Reshaping a Helical Minibinder Against FliT

An arginine, long and positively charged, stands beside a strip of hydrophobic side chains on the helices of FliT, a flagellar protein from Paenibacillus. A 92-residue minibinder was modelled with its first helix along this strip and its third helix near the arginine.

Target sequence: MDNYIEQLEKLTNLFMDSIEICSYEEVEEFITKRQSIVDFINMELQNKDVSTEDQKDRIKRVLGLDPVILKKMESLRLEAQEWLYNRRQAATQRSAYESNLSPGSILMDRRK

Starting binder: DEEKEFLIRAMRLILLIIRFLATIKEIKVHFLGDDGDEDKAKALESAQEEVERRLEKKEEKFEEGDEDEDEDDEEEIKEIEEMLEAAKKRFV

Backbone model:
């Protein structure tokens, strides 16, 4: 049990050290590793251990960092969605422009 | 293309957020003994599985060169965003 809690503490602290500049890929790696450690912790609880108060305090301290981590993840999500929105706006404008310039426009037929 | 890449990134980030919230509730229920959150933990896990299923299906369509993309893509991201907001409400 203490080994997995130590792994979770180290993983989280390393991630926090670079959180301001971390990439989407680094966030994905962090979340994947974190889920794996939590899965092992839960398996140990079912099979072997009741958590001690000291172990609970360590986990609560790690979870106290979660609001900052969540804010970073939401910032990256909104960034990606903003790029999608901007890309769609550009495509919509180009499509409307091209439709007005399409060969065989009714306006061109009326001139002739 | 770039639009496909950004769509997948947005969907993956939503999945990662839901997974992060589910992991927090799992620890609270099982490790910290907060039994009042068990239904919330299960709801978050179900949301995680559904978003993951949609993401895998979308990735498969992109690899197969599926041509039904633009309006379906927008509706899919909106639906997944709604699932994220529901998950955040259940987390609280």
């Amino acid at each position: 049990m203490d080994n997995y809690i130590e792994q979770l503490e180290k993983l989280t602290n390393l991630f926090m050290d670079s959180i301001e500049i971390c990439s989407y890929e680094e966030v994905e790696e962090f979340i994947t590793k974190r889920q794996s450690i939590v899965d092992f912790i839960n398996m140990e609880l079912q099979n072997k251990d009741v958590s001690t108060e000291d172990q609970k305090d360590r986990i609560k301290r790690v979870l106290g960092l979660d609001p900052v981590i969540l804010k970073k993840m939401e910032s990256l999500r909104l960034e990606a969605q903003e790029w999608l929105y901007n890309r769609r706006q550009a495509a919509t404008q180009r499509s409307a422009y091209e439709s007005n310039l399409s060969p065989g426009s009714i306006l061109m037929d009326r001139r002739k | 293309d770039e639009e496909k890449e950004f769509l997948i990134r947005a969907m993956r980030l939503i999945l990662l957020i839901i997974r992060f919230l589910a992991t927090i509730k799992e620890i609270k229920v099982h490790f910290l003994g907060d039994d009042g959150d068990e239904d919330k933990a299960k709801a978050l896990e179900s949301a995680q599985e559904e978003v993951e299923r949609r993401l895998e299906k979308k990735e498969e369509k992109f690899e197969e060169g599926d041509e039904d993309e633009d309006e379906d893509d927008e509706e899919e991201i909106k639906e997944i965003e709604e699932m994220l907001e529901a998950a955040k409400k259940r987390f609280v």

Nothing was measured at the bench, and every structure and outcome came from computational prediction. Each candidate was built on the current lead, initially the starting binder, and compared with it. Throughout, replaced residues belong to the binder and the residues they contact belong to the target.

The first candidate combined Glu3Ala and Arg12Glu. Glu3 had rested against Arg87, while Arg12 lay on Tyr24 and formed a salt bridge with Glu28. Predicted affinity fell sharply. Ala3 hardly reached the target, and Glu12 hydrogen-bonded to Tyr24 but lost the bridge. Placing an acid near Glu28 was a plausible cause.

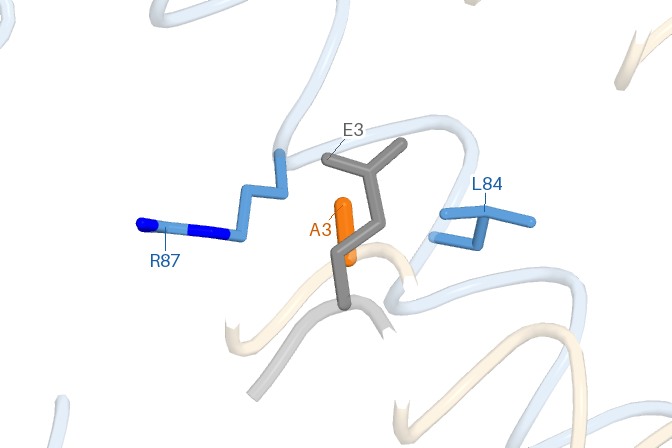
Glu3Ala near target Leu84 and Arg87, with the old side chain gray, the new one orange and target residues blue. Here and below, any dashes link polar atoms that lie close in one sampled model; the discussion ignores those that don't recur across predictions.

The second carried Leu13Glu, Phe20Arg, Glu81Arg and Lys88Glu. Leu13 had touched Tyr24, Leu76 and Arg77, and Phe20 a patch including Ile31, Leu70 and Met73. On the third helix, Glu81 hydrogen-bonded to Gln81 and Lys88 paired with Glu74. This candidate ranked far lower. The model could not place it reliably, perhaps because charges had entered two largely nonpolar sites.

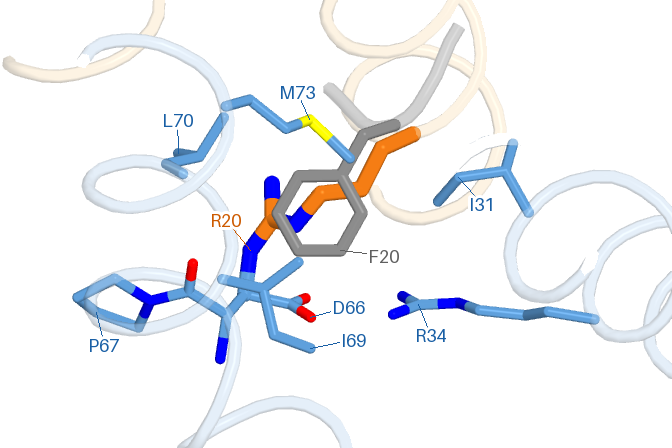
Phe20Arg among target Ile31, Arg34, Asp66, Leu70 and Met73.

Ile17Val and Phe20Met altered neighbours that both contacted Met73, with Ile17 also reaching Glu74 and Arg77. Predicted affinity fell. Val17 touched Leu70 and Met73 but no longer Arg77, and Met20 lost Met73, suggesting looser packing.

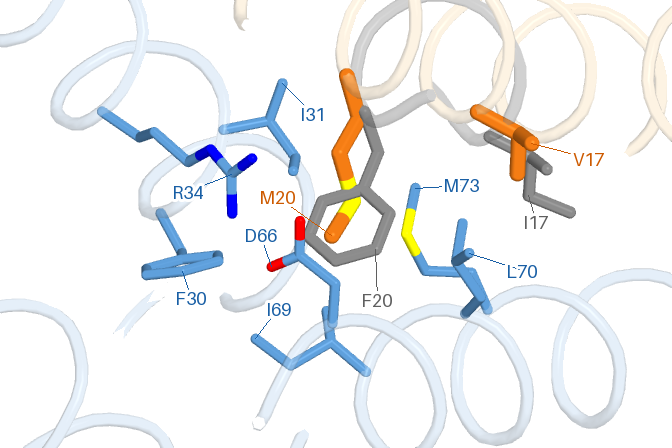
Phe20Met and Ile17Val near target Ile31, Leu70 and Met73.

Next came Ala10His and Phe20Leu. Ala10 had only grazed Ala80, Gln81 and Leu84, whereas Phe20 covered its patch broadly. Predicted affinity rose, and this became the current lead. His10 lay against Arg77 and Gln81, while Leu20 retained Ile31 and Leu70. Histidine may have filled empty space while leucine preserved the essential packing, but their contributions could not be separated.

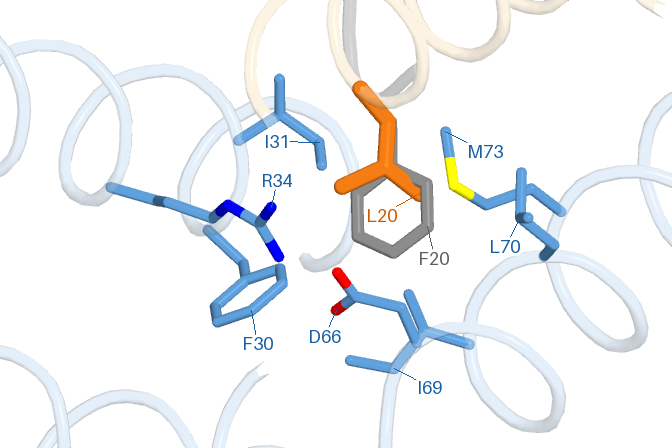
Phe20Leu among target Ile31, Leu70 and Met73.

Glu45Arg changed a second-helix residue with no stable contact, and the accompanying Glu74Gln changed one salt-bridged to Arg88. The ranking held level, so the lead was kept. Arg45 skimmed Gln35 and Asp39, and Gln74 scarcely met Arg88. That peripheral bridge appeared dispensable.

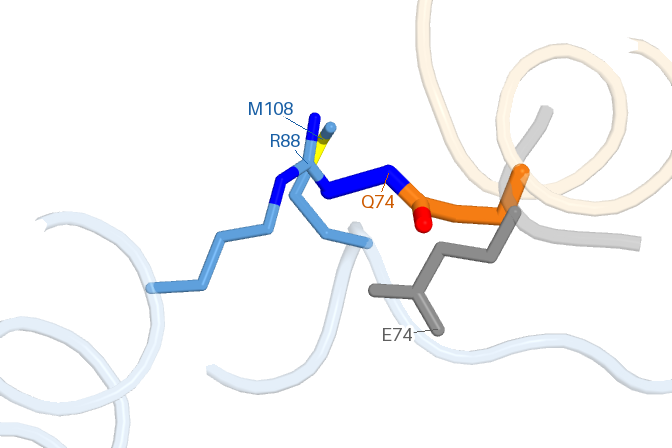
Glu74Gln near target Arg88.

Another candidate joined Glu3His, Phe6Tyr, Leu13Ile and Leu20Lys. In the lead, Glu3 paired with Arg88, Phe6 lay on Ala80, Trp83 and Leu84, Leu13 sat by Tyr24, and Leu20 touched Ile31 and Leu70. It ranked lower. Tyr6 and Ile13 kept their predecessors' partners, but His3 lost the bridge. Lys20 gained one with Asp66, which may not have repaid the cost of putting a charge among hydrophobic residues.

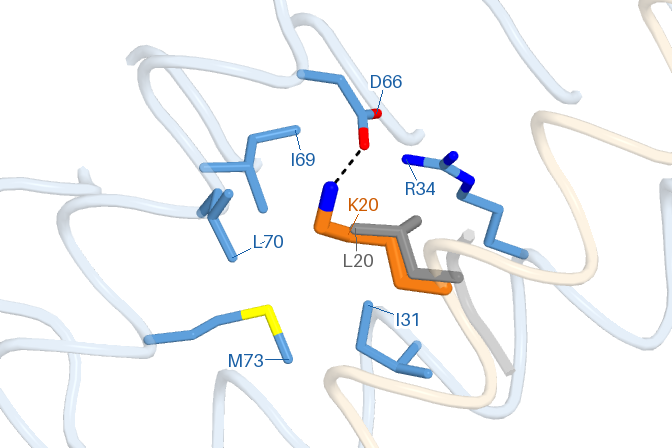
Leu20Lys among target Ile31, Asp66, Leu70 and Met73.

Leu13Gln, Phe31Val, Glu81Leu and Leu84Gln followed. Phe31 had occupied a pocket lined by Met1, Ile5, Ile41, Leu45 and Ile59. Leu13 and binder Leu84 both touched Arg77, and Glu81 bonded to Gln81. Predicted affinity declined. Gln13 hydrogen-bonded to the Leu76 backbone, Val31 packed only against Leu45 and Ile59, and Leu81 met Arg77 as Gln84 drew away. Reduced nonpolar packing at any of several sites could have been responsible.

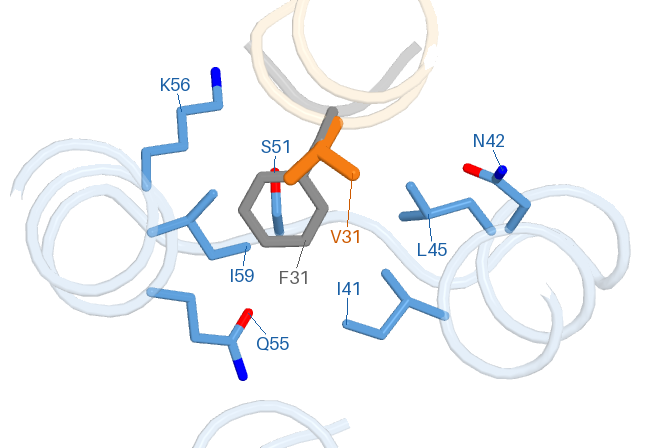
Phe31Val near target Ile41, Leu45 and Ile59.

Leu13Gly, Ile27Tyr, Phe31Ser and Glu81Phe again altered the contacts with Tyr24, the pocket and Gln81, along with Ile27's packing against Val38 and Leu63. The candidate ranked much lower. Tyr27 met Ile59 and Leu63, and Phe81 met Arg77, but Gly13 and Ser31 left their sites nearly empty. Glycine may also have weakened the helix.

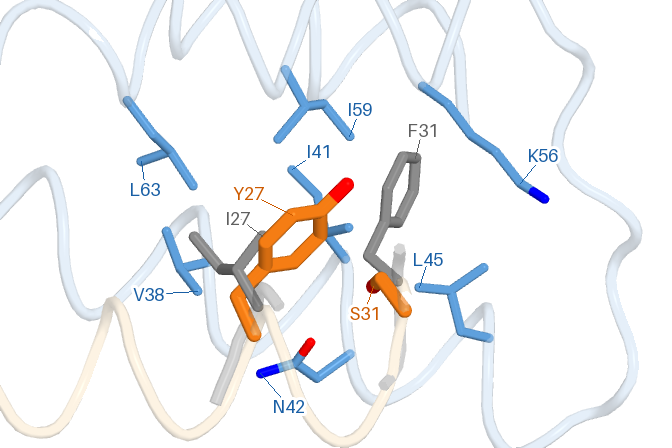
Phe31Ser and Ile27Tyr near target Val38, Leu45, Ile59 and Leu63.

Phe6His, Leu16Thr, Thr23Ile and Ile27Val ran along the first helix. Phe6 had lain on Trp83, Leu16 on Glu28 and Ile31, and Ile27 on Val38 and Leu63, while Thr23 hydrogen-bonded to Gln35. This set ranked higher and became the current lead. His6 kept Trp83 and Leu84, Thr16 added Met73, Ile23 packed against Arg34 and Gln35, and Val27 kept Val38. Binder Arg19 also gained a hydrogen bond to Thr32. The helix may have seated better, though no single replacement could be credited.

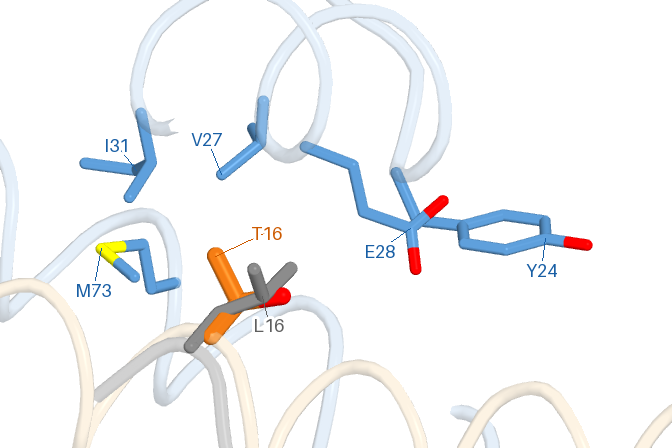
Leu16Thr near target Glu28, Ile31 and Met73.

The next candidate carried Ile23Asn, His30Ile, Phe31Trp and Glu81Val. Ile23 had touched Arg34 and Gln35, His30 brushed Asn42 and Leu45, Phe31 filled its pocket, and Glu81 bonded to Gln81. Predicted affinity was essentially unchanged. Asn23 hydrogen-bonded to Arg34 and Gln35, Ile30 met Asn42, Trp31 fitted the pocket, and Val81 made little contact. Position 23 apparently accepted polar bonding in place of packing.

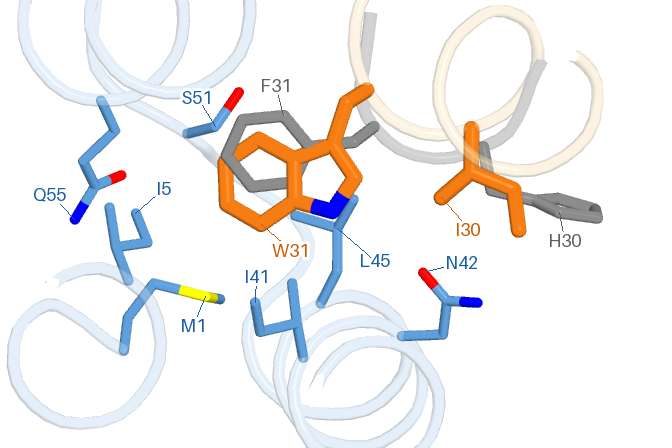
Phe31Trp and His30Ile near target Ile5, Ile41, Asn42 and Leu45.

His6Met, Arg9Ile, Arg19Met and Phe31Val were then combined. Besides the pocket residue, these changed His6 on Trp83, Arg9 on Tyr24 and Ala80, and Arg19 at Ile31 and Thr32. The ranking barely moved. Met6 added Ala80, Ile9 kept Tyr24, Met19 kept Ile31, and Val31 touched only Leu45. Filling the pocket thus seemed optional here, making Val31 a doubtful explanation for the earlier decline.

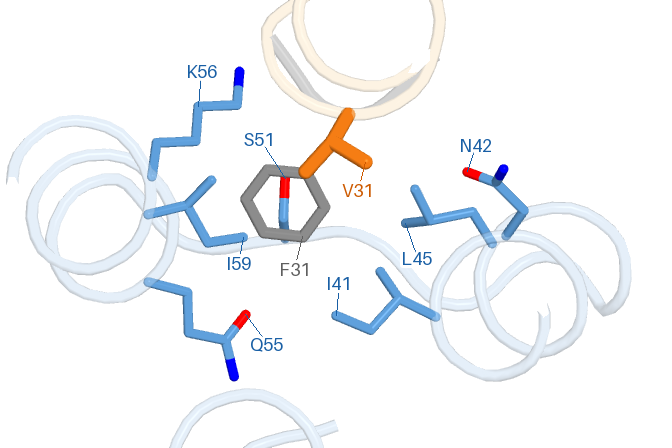
Phe31Val beside target Ile41, Leu45 and Ile59.

His6Met returned with Leu7Ile, Ile24Pro and Glu81Lys. His6 and Leu7 had shared target Leu84, Ile24 touched Asp66, and Glu81 bonded to Gln81. Predicted affinity fell. Met6 and Ile7 held Leu84, but Pro24 shifted to Val38 and Asn42, and Lys81 lay near Arg77. A proline distorting the helix and repulsion between positive charges were both plausible causes.

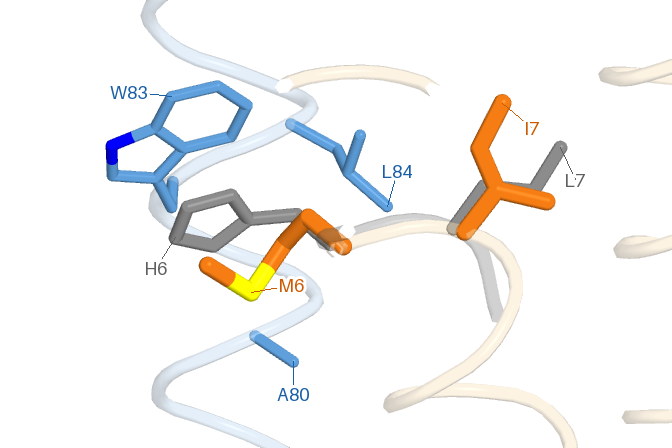
His6Met and Leu7Ile near target Ala80, Trp83 and Leu84.

His30Ala and Phe31Met changed the light contact with Asn42 and Leu45 and the occupant of the pocket. The candidate ranked alongside the lead. Ala30 remained marginal, while Met31 reached Met1, Ile41, Leu45 and Ile59, suggesting that a flexible nonpolar chain could substitute for the ring.

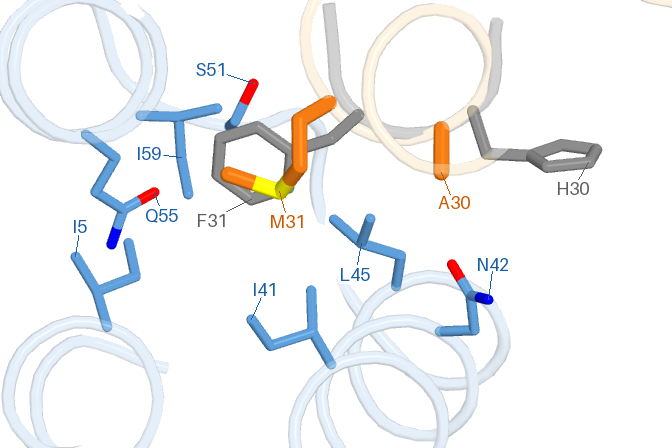
Phe31Met and His30Ala near target Ile41, Asn42, Leu45 and Ile59.

Glu3Asp and Lys28Asn came next. Glu3 had touched Trp83 and paired with Arg88, while Lys28 only skirted Leu63. Predicted affinity held steady. Asp3 paired with Arg87 instead, and Asn28 stayed peripheral. Either arginine apparently served as a partner.

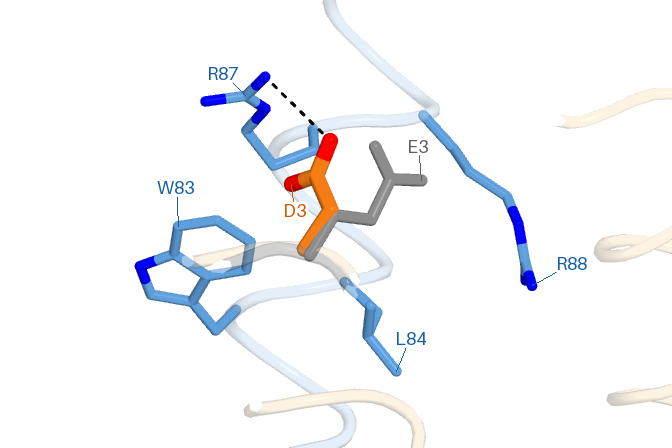
Glu3Asp near target Trp83, Arg87 and Arg88.

Glu3Asp was also paired with Glu81Asn, shortening the side chains that met Arg88 and Gln81. No clear change in rank resulted. Asp3 again bridged to Arg87 and Asn81 kept the hydrogen bond, so position 81 did not seem to need a charge.

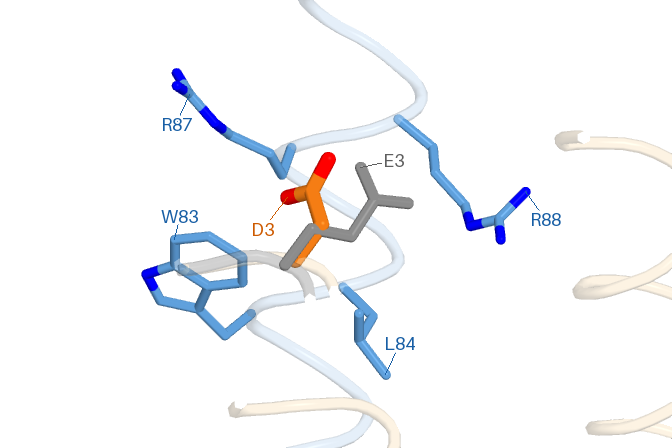
Glu3Asp beside target Trp83, Leu84, Arg87 and Arg88.

Arg12Thr and Leu32Ser replaced the salt-bridge partner of Glu28 and a leucine resting on Lys56 and Lys60. This pair ranked lower. Thr12 touched Tyr24 and Glu28 without a bridge, Ser32 made no lasting contact, and binder Phe31 slipped from Met1 and Ile5. Either the lost charge pair or the loosened helix end could have accounted for it.

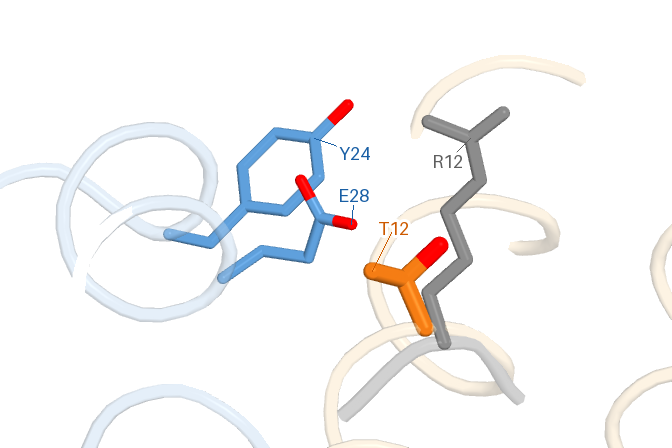
Arg12Thr near target Tyr24 and Glu28.

His10Arg, Arg12Glu, Thr16Ile and Glu81Lys formed another candidate. His10 had touched Arg77, Gln81 and Leu84, Arg12 paired with Glu28, Thr16 reached Ile31 and Met73, and Glu81 bonded to Gln81. Predicted affinity dropped steeply. Arg10 left Arg77, Glu12 lost the bridge, Ile16 moved toward Tyr24 and Val27, and Lys81 sat near Arg77. Mismatched charges probably contributed, as Arg12Glu had now accompanied two large losses.

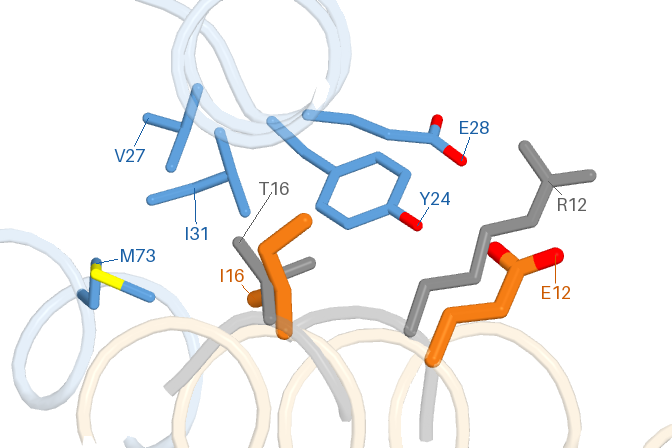
Thr16Ile and Arg12Glu near target Tyr24, Val27, Glu28 and Ile31.

Leu7Ile, Ile14Tyr, Ile24Lys and Glu81Asn changed residues contacting Leu84, Arg77, Asp66 and Gln81, respectively. The result ranked far below the lead. Ile7 kept Leu84 and Asn81 bonded to Arg77 and Gln81, but Tyr14 hardly touched Arg77 and Lys24 moved to Leu63. Since Asn81 had been tolerated before, positions 14 and 24 were likelier causes, although the contacts did not explain so large a loss.

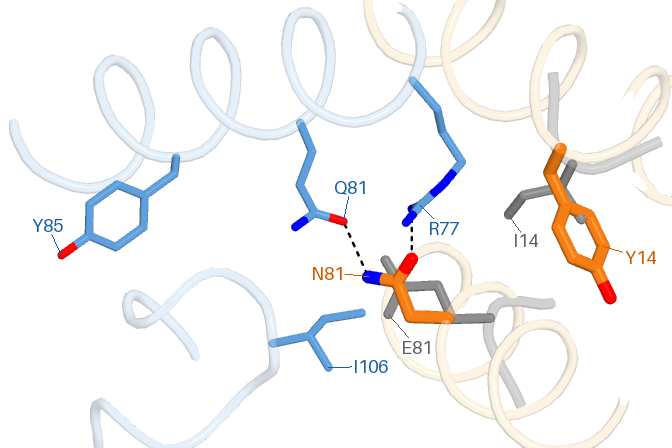
Glu81Asn and Ile14Tyr near target Arg77 and Gln81.

The best design overall carried Ala10His and Phe20Leu together with Phe6His, Leu16Thr, Thr23Ile and Ile27Val. It ranked far above the starting binder, and its interface was predicted with confidence.

Final binder: DEEKEHLIRHMRLILTIIRLLAIIKEVKVHFLGDDGDEDKAKALESAQEEVERRLEKKEEKFEEGDEDEDEDDEEEIKEIEEMLEAAKKRFV

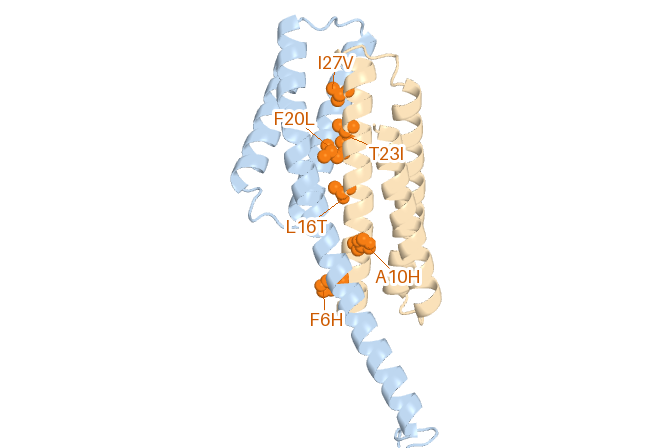
The final complex, with the target pale blue, the binder pale orange and side chains that differ from the start as orange spheres.

For this target, the predictions favored an unbroken first helix with a nonpolar centre: leucine at 13 against Tyr24 and Leu76, isoleucine at 14 and 17 by Arg77 and Met73, leucine at 20 against Ile31 and Leu70, and isoleucine at 24 by Asp66. Around it they favored histidine at 10 beside Arg77, arginine at 12 opposite Glu28, compact side chains at 16 and 27, and leucine at 32. Position 31 accepted nonpolar residues of varied size, position 3 either acid, and positions 6 and 23 polar or nonpolar residues. The features to avoid, each inferred from combined replacements, were charges at 13 or 20, glycine at 13, an acid at 12, bulk at 14, proline or lysine at 24, and positive charge at 81 near target Arg77.